Scientist: The target is a bacterial Dabb family protein: MNRRSFFPALAGLLGAAGAVSTVRAQAPAAAGAGPIVLYCDLAVDPAREQEMLQAFRTVFKPTAQRHKGYIDLKMLKLRTVLQGGPKPPPGVNYRFQLTYENEDLRQNWVKSDDHQRVWPLIENTVLNKDYIVLLTDSV

The starting design is a 67-residue minibinder: DEEEKKELLELYEFFLGVFDRNIKEDEKEIEKYKNDEKKYKIYMNRKEIMKEFKKEAEKAIEELKSQ

The predicted pose of the binder on its target:
């Protein structure tokens, strides 16, 4: 397939007021080998925050949603640090949270032409490209 | 209909600005890593991707304005 069609995903958000909010109520995955969750803790340049948010909402997330194994994707803005040390690296203001059926399917997404083409739209807004990436299991 | 077309045009025009900024950023990384073949190729590829996105957005804008 010709990979030059990534931009039509942007058009798929045409005039969409109303969005779907019931995604939050999805049933948990079956017990046992529960889904995985990947976290990226990002220090998005404050001057490029709106650029990141538009790319995430209108390009990256719609693209990811079409891939096999996708369950959920959230971009979480850090409100405050309530407790802890070690602290997040300086400037971290967002957590990219991706939920996937399993790691094999997530690796297929990461290696895909789609991901290689759209992830730079997010990553280029980040001040330090050595951000923390955590892979976790739901227990 | 006409309001939706206007919003879509604004979104595409917003992204034209994004692509131009990313191309300039990639050009800086290309120069920075001109002696690091692996990173040089990475940023050359990213620049090419942004140029493809820009072309696609320009085409979409032209099509929308012709409706």
């Amino acid at each position: 397939m010709n990979r030059r069609s990534f931009f039509p995903a942007l058009a798929g958000l045409l005039g969409a007021a109303g969005a779907v909010s019931t995604v939050r109520a999805q049933a948990p995955a079956a017990a046992g080998a529960g889904p995985i969750v990947l976290y990226c803790d990002l220090a998005v340049d404050p001057a490029r925050e709106q650029e990141m948010l538009q790319a995430f909402r209108t390009v990256f997330k719609p693209t990811a949603q079409r891939h096999k194994g996708y369950i959920d994707l959230k971009m979480l803005k850090l409100r405050t640090v309530l407790q802890g040390g070690p602290k997040p690296p300086p400037g971290v203001n967002y957590r990219f949270q991706l939920t996937y059926e399993n790691e094999d399917l997530r690796q297929n997404w990461v290696k895909s032409d789609d991901h290689q083409r759209v992830w730079p739209l997010i990553e280029n807004t980040v001040l330090n490209k050595d951000y923390i990436v955590l892979l976790t299991d739901s227990v | 209909d006409e309001e939706e077309k206007k919003e879509l045009l604004e979104l595409y025009e917003f992204f034209l600005g994004v692509f131009d900024r990313n191309i300039k950023e990639d050009e800086k990384e290309i120069e920075k890593y001109k002696n690091d073949e692996k990173k040089y190729k990475i940023y050359m590829n990213r620049k090419e991707i942004m140029k493809e996105f820009k072309k696609e957005a320009e085409k979409a804008i032209e099509e929308l304005k012709s409706q």

How does it sit?

Colleague: Every structure and shift in binding here is predicted, not measured. The binder lies against the target with two helices. On helix 1, L11, Y12, F15 and F19 cover a largely nonpolar surface including target F7, L10, A55, V59 and L121. Binder F14 and V18 rest against target E51, while binder R21, N22 and E25 make polar contacts among target R48, E51 and N124. Helix 2, from R46 to F53, meets target F6, R117, P120, L121, E123 and N124.

Scientist: Briefly, what do V18→M, N22→Y and E25→K do to binding?

Colleague: They greatly impair predicted binding. On helix 1, V18 touches target E51, N22 hydrogen-bonds to target R48, E51 and N124, and E25 pairs with target R48. The candidate has no reliable placement. Added bulk and a reversed charge may both disrupt this polar patch.

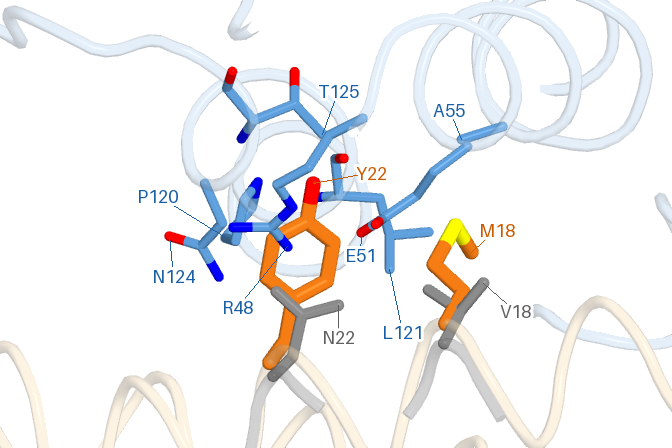
N22→Y and V18→M overlaid on the earlier pose, with old side chains gray, new ones orange and target residues, including R48, E51 and N124, blue. Throughout, dashed lines are the polar contacts of just the one model drawn; the text goes by what most predictions agree on, which may be fewer bonds.

Scientist: Does the L8→A candidate hold the target more tightly?

Colleague: Seemingly not; its predicted grip stays similar. L8, on helix 1, has no steady contact, while alanine touches target L10. Nearby packing rearranges, with binder F15 trading target L10 for F7. The leucine looks dispensable, but the starting design remains the running best.

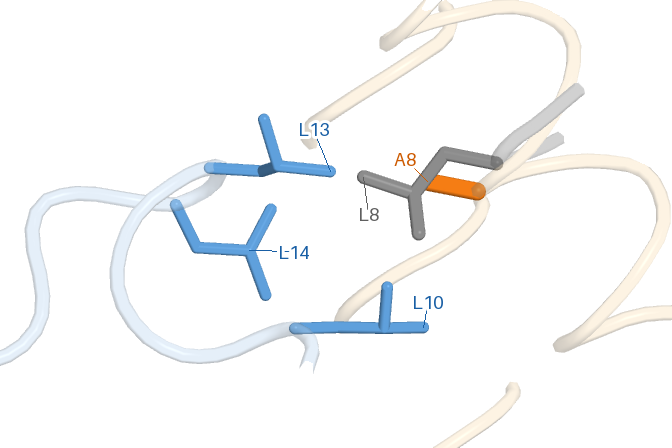
L8→A near target L10, L13 and L14.

Scientist: True or false: a candidate with F14→H, R21→H and E56→M binds about as well as the running best?

Colleague: False; it is predicted to bind far worse. F14 normally lies against target E51 and Q54, R21 forms a salt bridge with target E51, and E56, on helix 2, grazes target F6. The new contacts are uncertain, though mostly uncharged histidine probably replaces neither phenylalanine's packing nor arginine's charge.

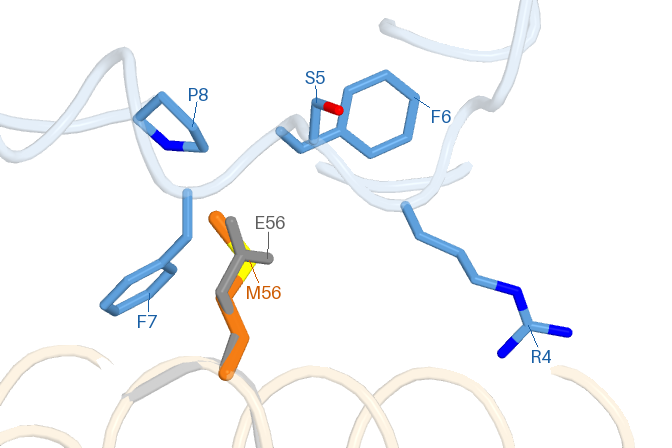
E56→M overlaid on the earlier pose, near target R4, F6 and F7.

Scientist: Might D26→Y be expected to bind more poorly?

Colleague: No; it is expected to bind far better, and becomes the running best. D26, on helix 1, only brushes target N124. Tyrosine hydrogen-bonds to it, while binder R46 gives up its own bond there. The longer, neutral side chain plausibly reaches this amide more easily.

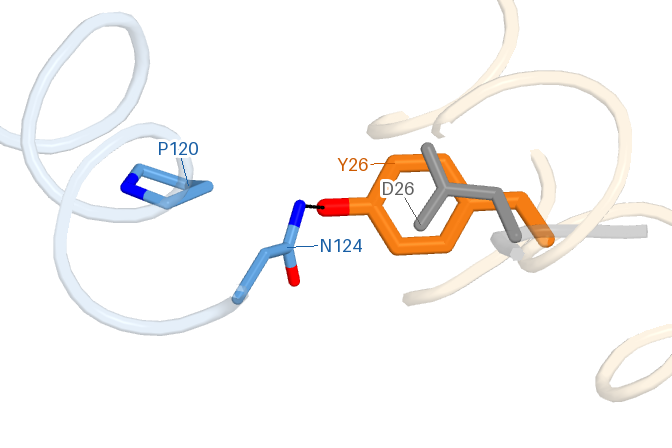
D26→Y beside target P120 and N124.

Scientist: Do L11→Q, N22→S and F53→D enhance binding?

Colleague: No, they sharply reduce predicted binding. L11 packs against target L10 and T58, whereas glutamine just grazes the latter. Position 22 switches its hydrogen bond from target R48 to N124. Aspartate at 53 gains a salt bridge with target R117 but loses target F6 and L121, and the binder shifts. The polar contacts apparently cannot repay the lost nonpolar packing.

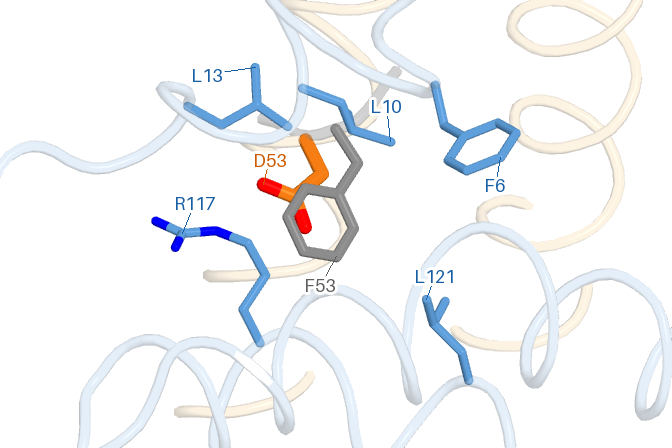
F53→D among target F6, R117 and L121.

Scientist: In brief, L11→W, F53→V and E56→F, and binding?

Colleague: They impair it, by prediction. Tryptophan adds target F7 and V59 to leucine's contacts and hydrogen-bonds to target T58. V53 trades target F6 and L121 for L14, and F56 swaps a backbone hydrogen bond to target F6 for packing against target L13 and L14. But the binder moves and loses salt bridges to target E123 and R117, which may outweigh the gains.

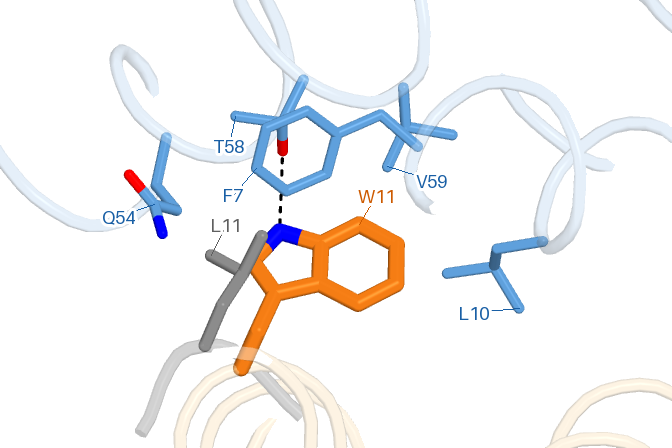
L11→W with target F7, L10, T58 and V59.

Scientist: With L8→I, V18→K and R21→E, does the binder hold on more tightly?

Colleague: Seemingly not; its modelled grip loosens greatly, and no dependable arrangement emerges. L8 is peripheral, but V18 and R21 both meet target E51. Although R21 sits near the like charge of target R48, glutamate would replace its salt bridge with repulsion from target E51.

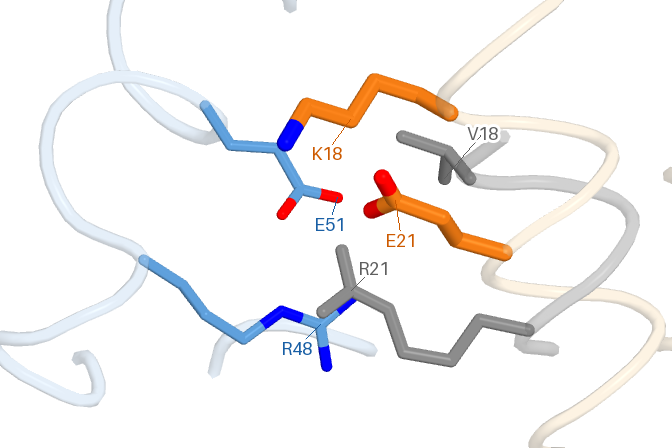
R21→E and V18→K near target R48 and E51.

Scientist: Claim: F14→R and the running best bind about equally. True or false?

Colleague: False; computed binding is far worse. The F14 ring on helix 1 lies against target E51 and Q54, and this change alone leaves the binder without a convincing position. Arginine might seem a good partner for glutamate, but the site appears to favor a flat nonpolar face against those side chains.

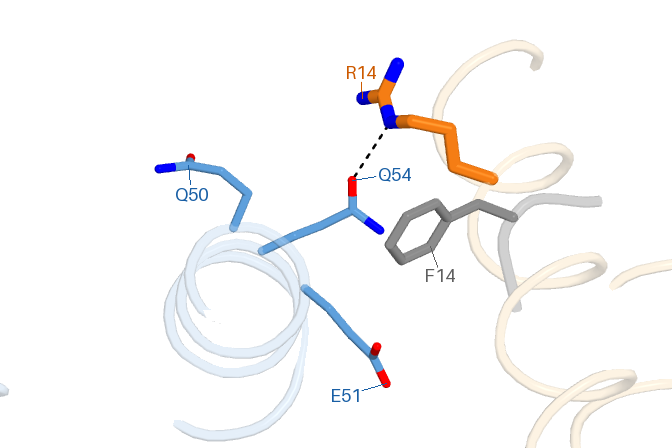
F14→R beside target Q50, E51 and Q54.

Scientist: Might F19→I bind more poorly?

Colleague: Yes, much poorer binding is expected. F19 reaches from helix 1 to target F6 and L121, while isoleucine makes no lasting contact. The binder shifts, gaining contacts with target Q116 and R117 but losing others with target R48, P120 and E123. Being nonpolar seems insufficient without the ring's reach and shape.

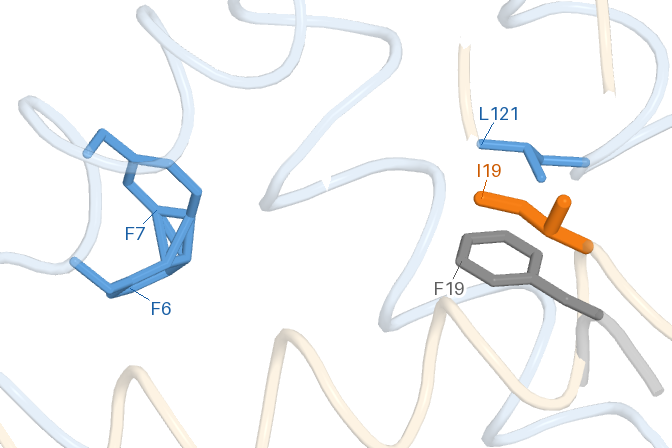
F19→I with target F6, F7 and L121.

Scientist: Does combining L8→A, N22→D and F53→L enhance binding?

Colleague: No, it reduces predicted binding. D22 turns a hydrogen bond with target R48 into a salt bridge and bonds to target N124, but sits near the negative target E51. A8 makes no steady contact, and L53 only skims target R117 as the binder shifts. Repulsion at 22 may contribute, though this candidate cannot separate the changes.

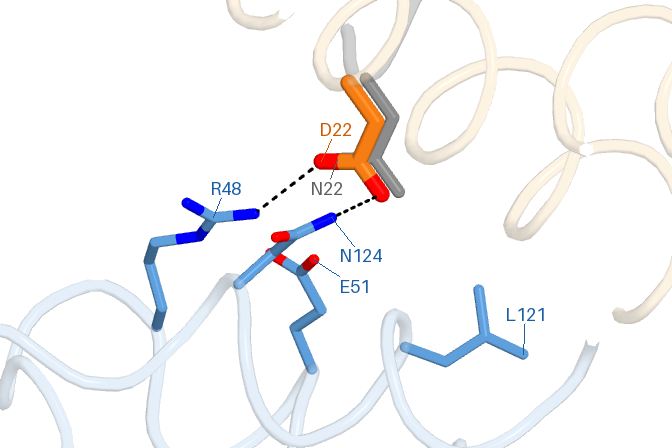
N22→D among target R48, E51 and N124.

Scientist: Briefly, how do L8→A, E37→P and I42→F affect binding?

Colleague: They improve predicted binding, and all three join Y26 in the running best. Position 8 loses its glancing contact with target L10 and L13, and positions 37 and 42, on helix 2, have no steady target contact before or after. Binder E52 also loses its salt bridge to target R117. The contacts don't explain the gain.

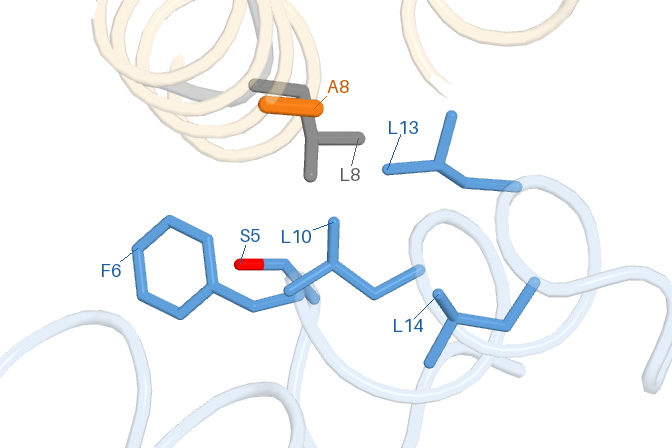
L8→A near target F6, L10, L13 and L14.

Scientist: Do Y12→M, V18→Y and R21→D tighten the hold?

Colleague: Seemingly not; the predicted hold is far looser. On helix 1, Y12 covers target L10, while V18 and R21 engage target E51. The candidate cannot be placed with confidence. Tyrosine may crowd position 18, and aspartate may repel target E51.

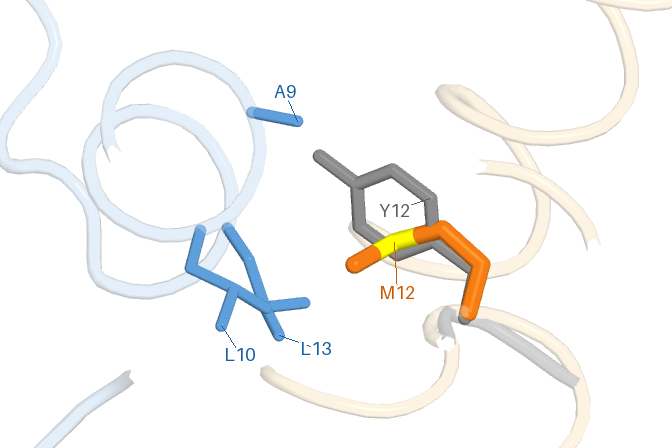
Y12→M overlaid on the earlier pose, near target A9, L10 and L13.

Scientist: True or false: V18→H, Y26→L and A57→Y leave binding about equal to the running best?

Colleague: False; modelled binding is far worse, with no trustworthy arrangement. Leucine cannot make Y26's hydrogen bond to target N124, and histidine puts a larger polar ring where V18 meets target E51. A57, on helix 2, has no steady contact to lose. Any of the three could contribute.

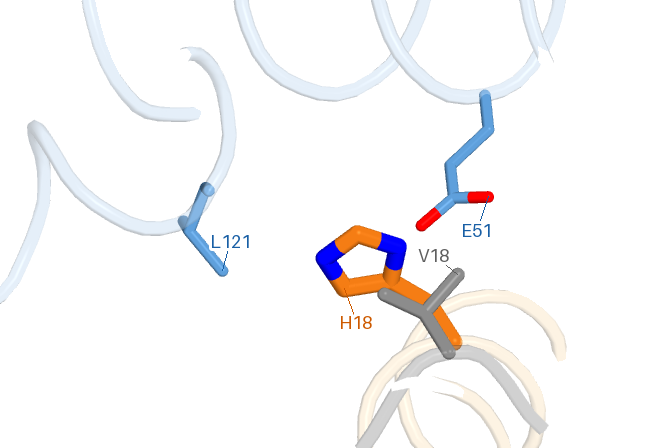
V18→H near target E51 and L121.

Scientist: Might L11→E, F14→Y and E56→M weaken binding?

Colleague: Yes, far weaker binding is expected. Position 11 keeps target L10 but loses target Q54 and T58, and position 14 keeps target Q54 but loses target E51. M56 newly reaches target L13 and L14. Added polarity on helix 1's packing face probably costs more than that returns.

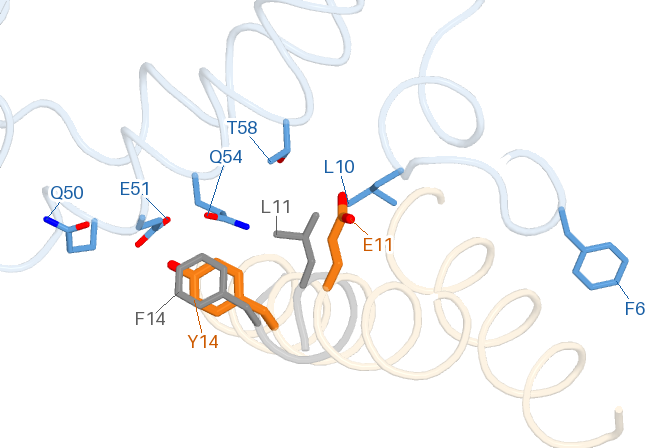
L11→E and F14→Y with target L10, E51, Q54 and T58.

Scientist: Does K28→E enhance binding?

Colleague: No, predicted binding is essentially unaltered. Neither side chain at this helix 1 position steadily touches the target, which may be why reversing the charge matters little. K28 stays.

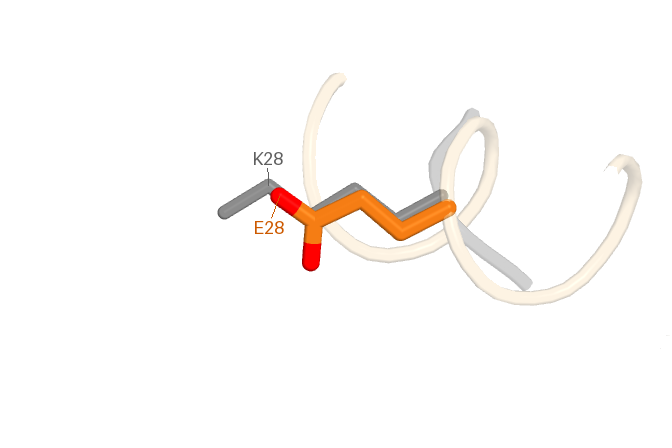
K28→E, with no target residue close enough to draw.

Scientist: Briefly, E56→D and binding?

Colleague: No appreciable effect is predicted. E56 has no steady partner in the running best. The shorter aspartate touches target A9, and binder E52 regains its salt bridge with target R117, but neither appears decisive. The change is not kept.

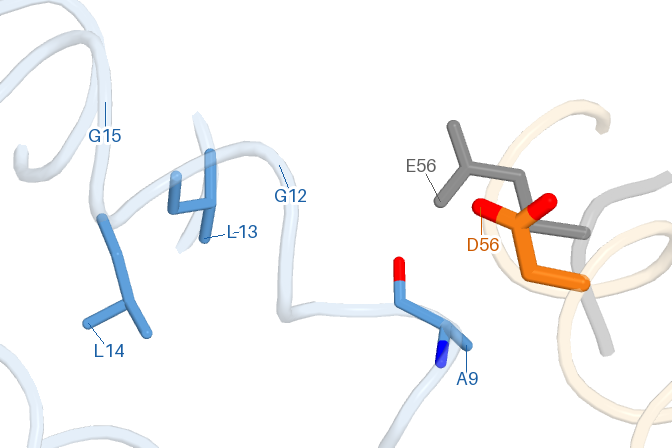
E56→D near target A9, L13 and L14.

Scientist: Does a candidate with E4→R, E25→D and E56→S hold on more tightly?

Colleague: Seemingly not; its computed grip is similar, so the running best stands. Binder positions 4 and 56 start without steady partners; arginine now brushes target F7, and serine hydrogen-bonds to the backbone of target L13. Shortening E25 loses its salt bridge with target R48. These effects may be small, or may cancel.

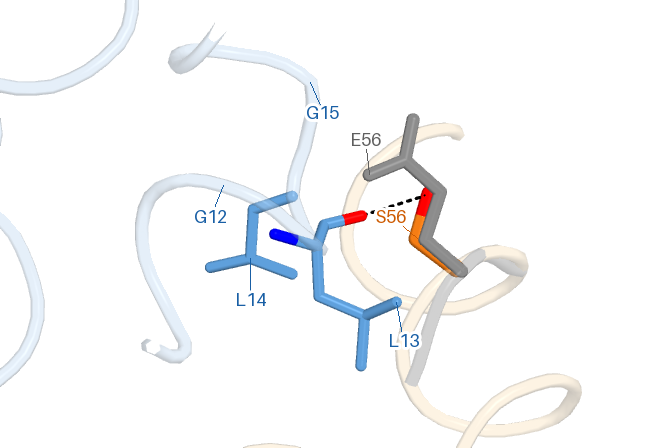
E56→S beside target G12, L13 and L14.

Scientist: Claim: F53→L alone binds about as well as the running best. True or false?

Colleague: False; it is predicted to bind better, and is kept. On helix 2, phenylalanine contacts target R117 and L121, whereas leucine contacts target F6 and R117, and binder I49 gains target Q116. A smaller nonpolar side chain may let the helix settle better. Its earlier showing alongside N22→D may therefore reflect that aspartate or the different background.

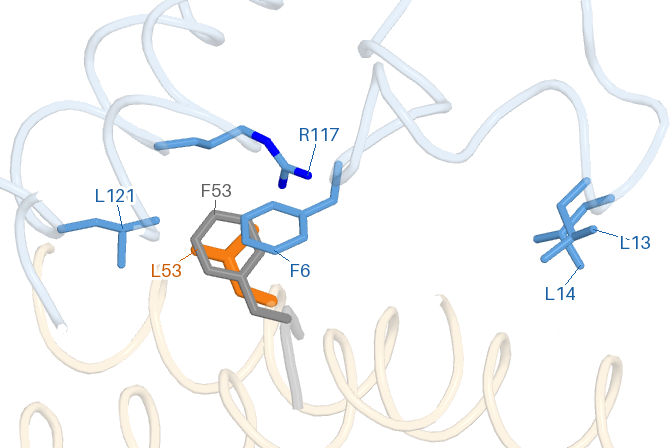
F53→L among target F6, R117 and L121.

Scientist: Which design is best overall?

Colleague: The one carrying L8→A, D26→Y, E37→P, I42→F and F53→L, with a confidently modelled interface and far better predicted binding than the start: DEEEKKEALELYEFFLGVFDRNIKEYEKEIEKYKNDPKKYKFYMNRKEIMKELKKEAEKAIEELKSQ

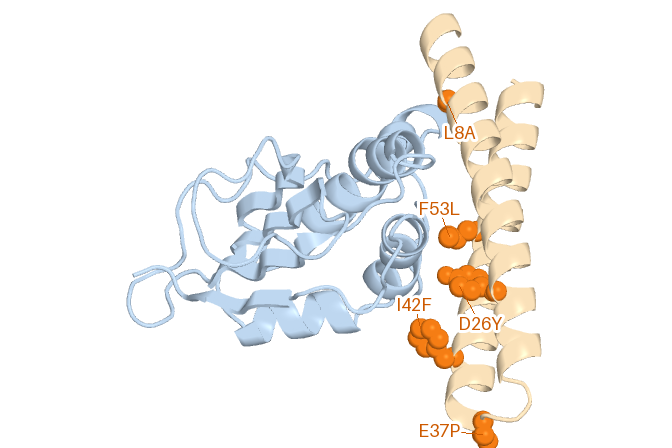
The final complex, with the target pale blue, the binder pale orange and side chains that differ from the start as orange spheres.

Scientist: What does this target want from a binder?

Colleague: The predictions favor a largely nonpolar helix 1 face, with L11, Y12, F15 and F19 covering target F6, F7, L10, V59 and L121, and F14 and a compact V18 against target E51. Beside it, they favor positive R21 for target E51, and neutral hydrogen-bonding N22 and Y26 for target N124. On helix 2, they favor leucine at 53 against target F6 and R117, while the unchanged R46, I49 and M50 cover the target from Q116 to E123.

Single changes support F14, F19, Y26 and L53 most directly, and argue against arginine at 14 or isoleucine at 19. Combined changes suggest avoiding polar residues at 11, larger ones at 18, and acids at 21, 22 or 53. Binder positions 8, 28 and 56 tolerate some variation, and extra contacts at that periphery do not by themselves bring better predicted binding.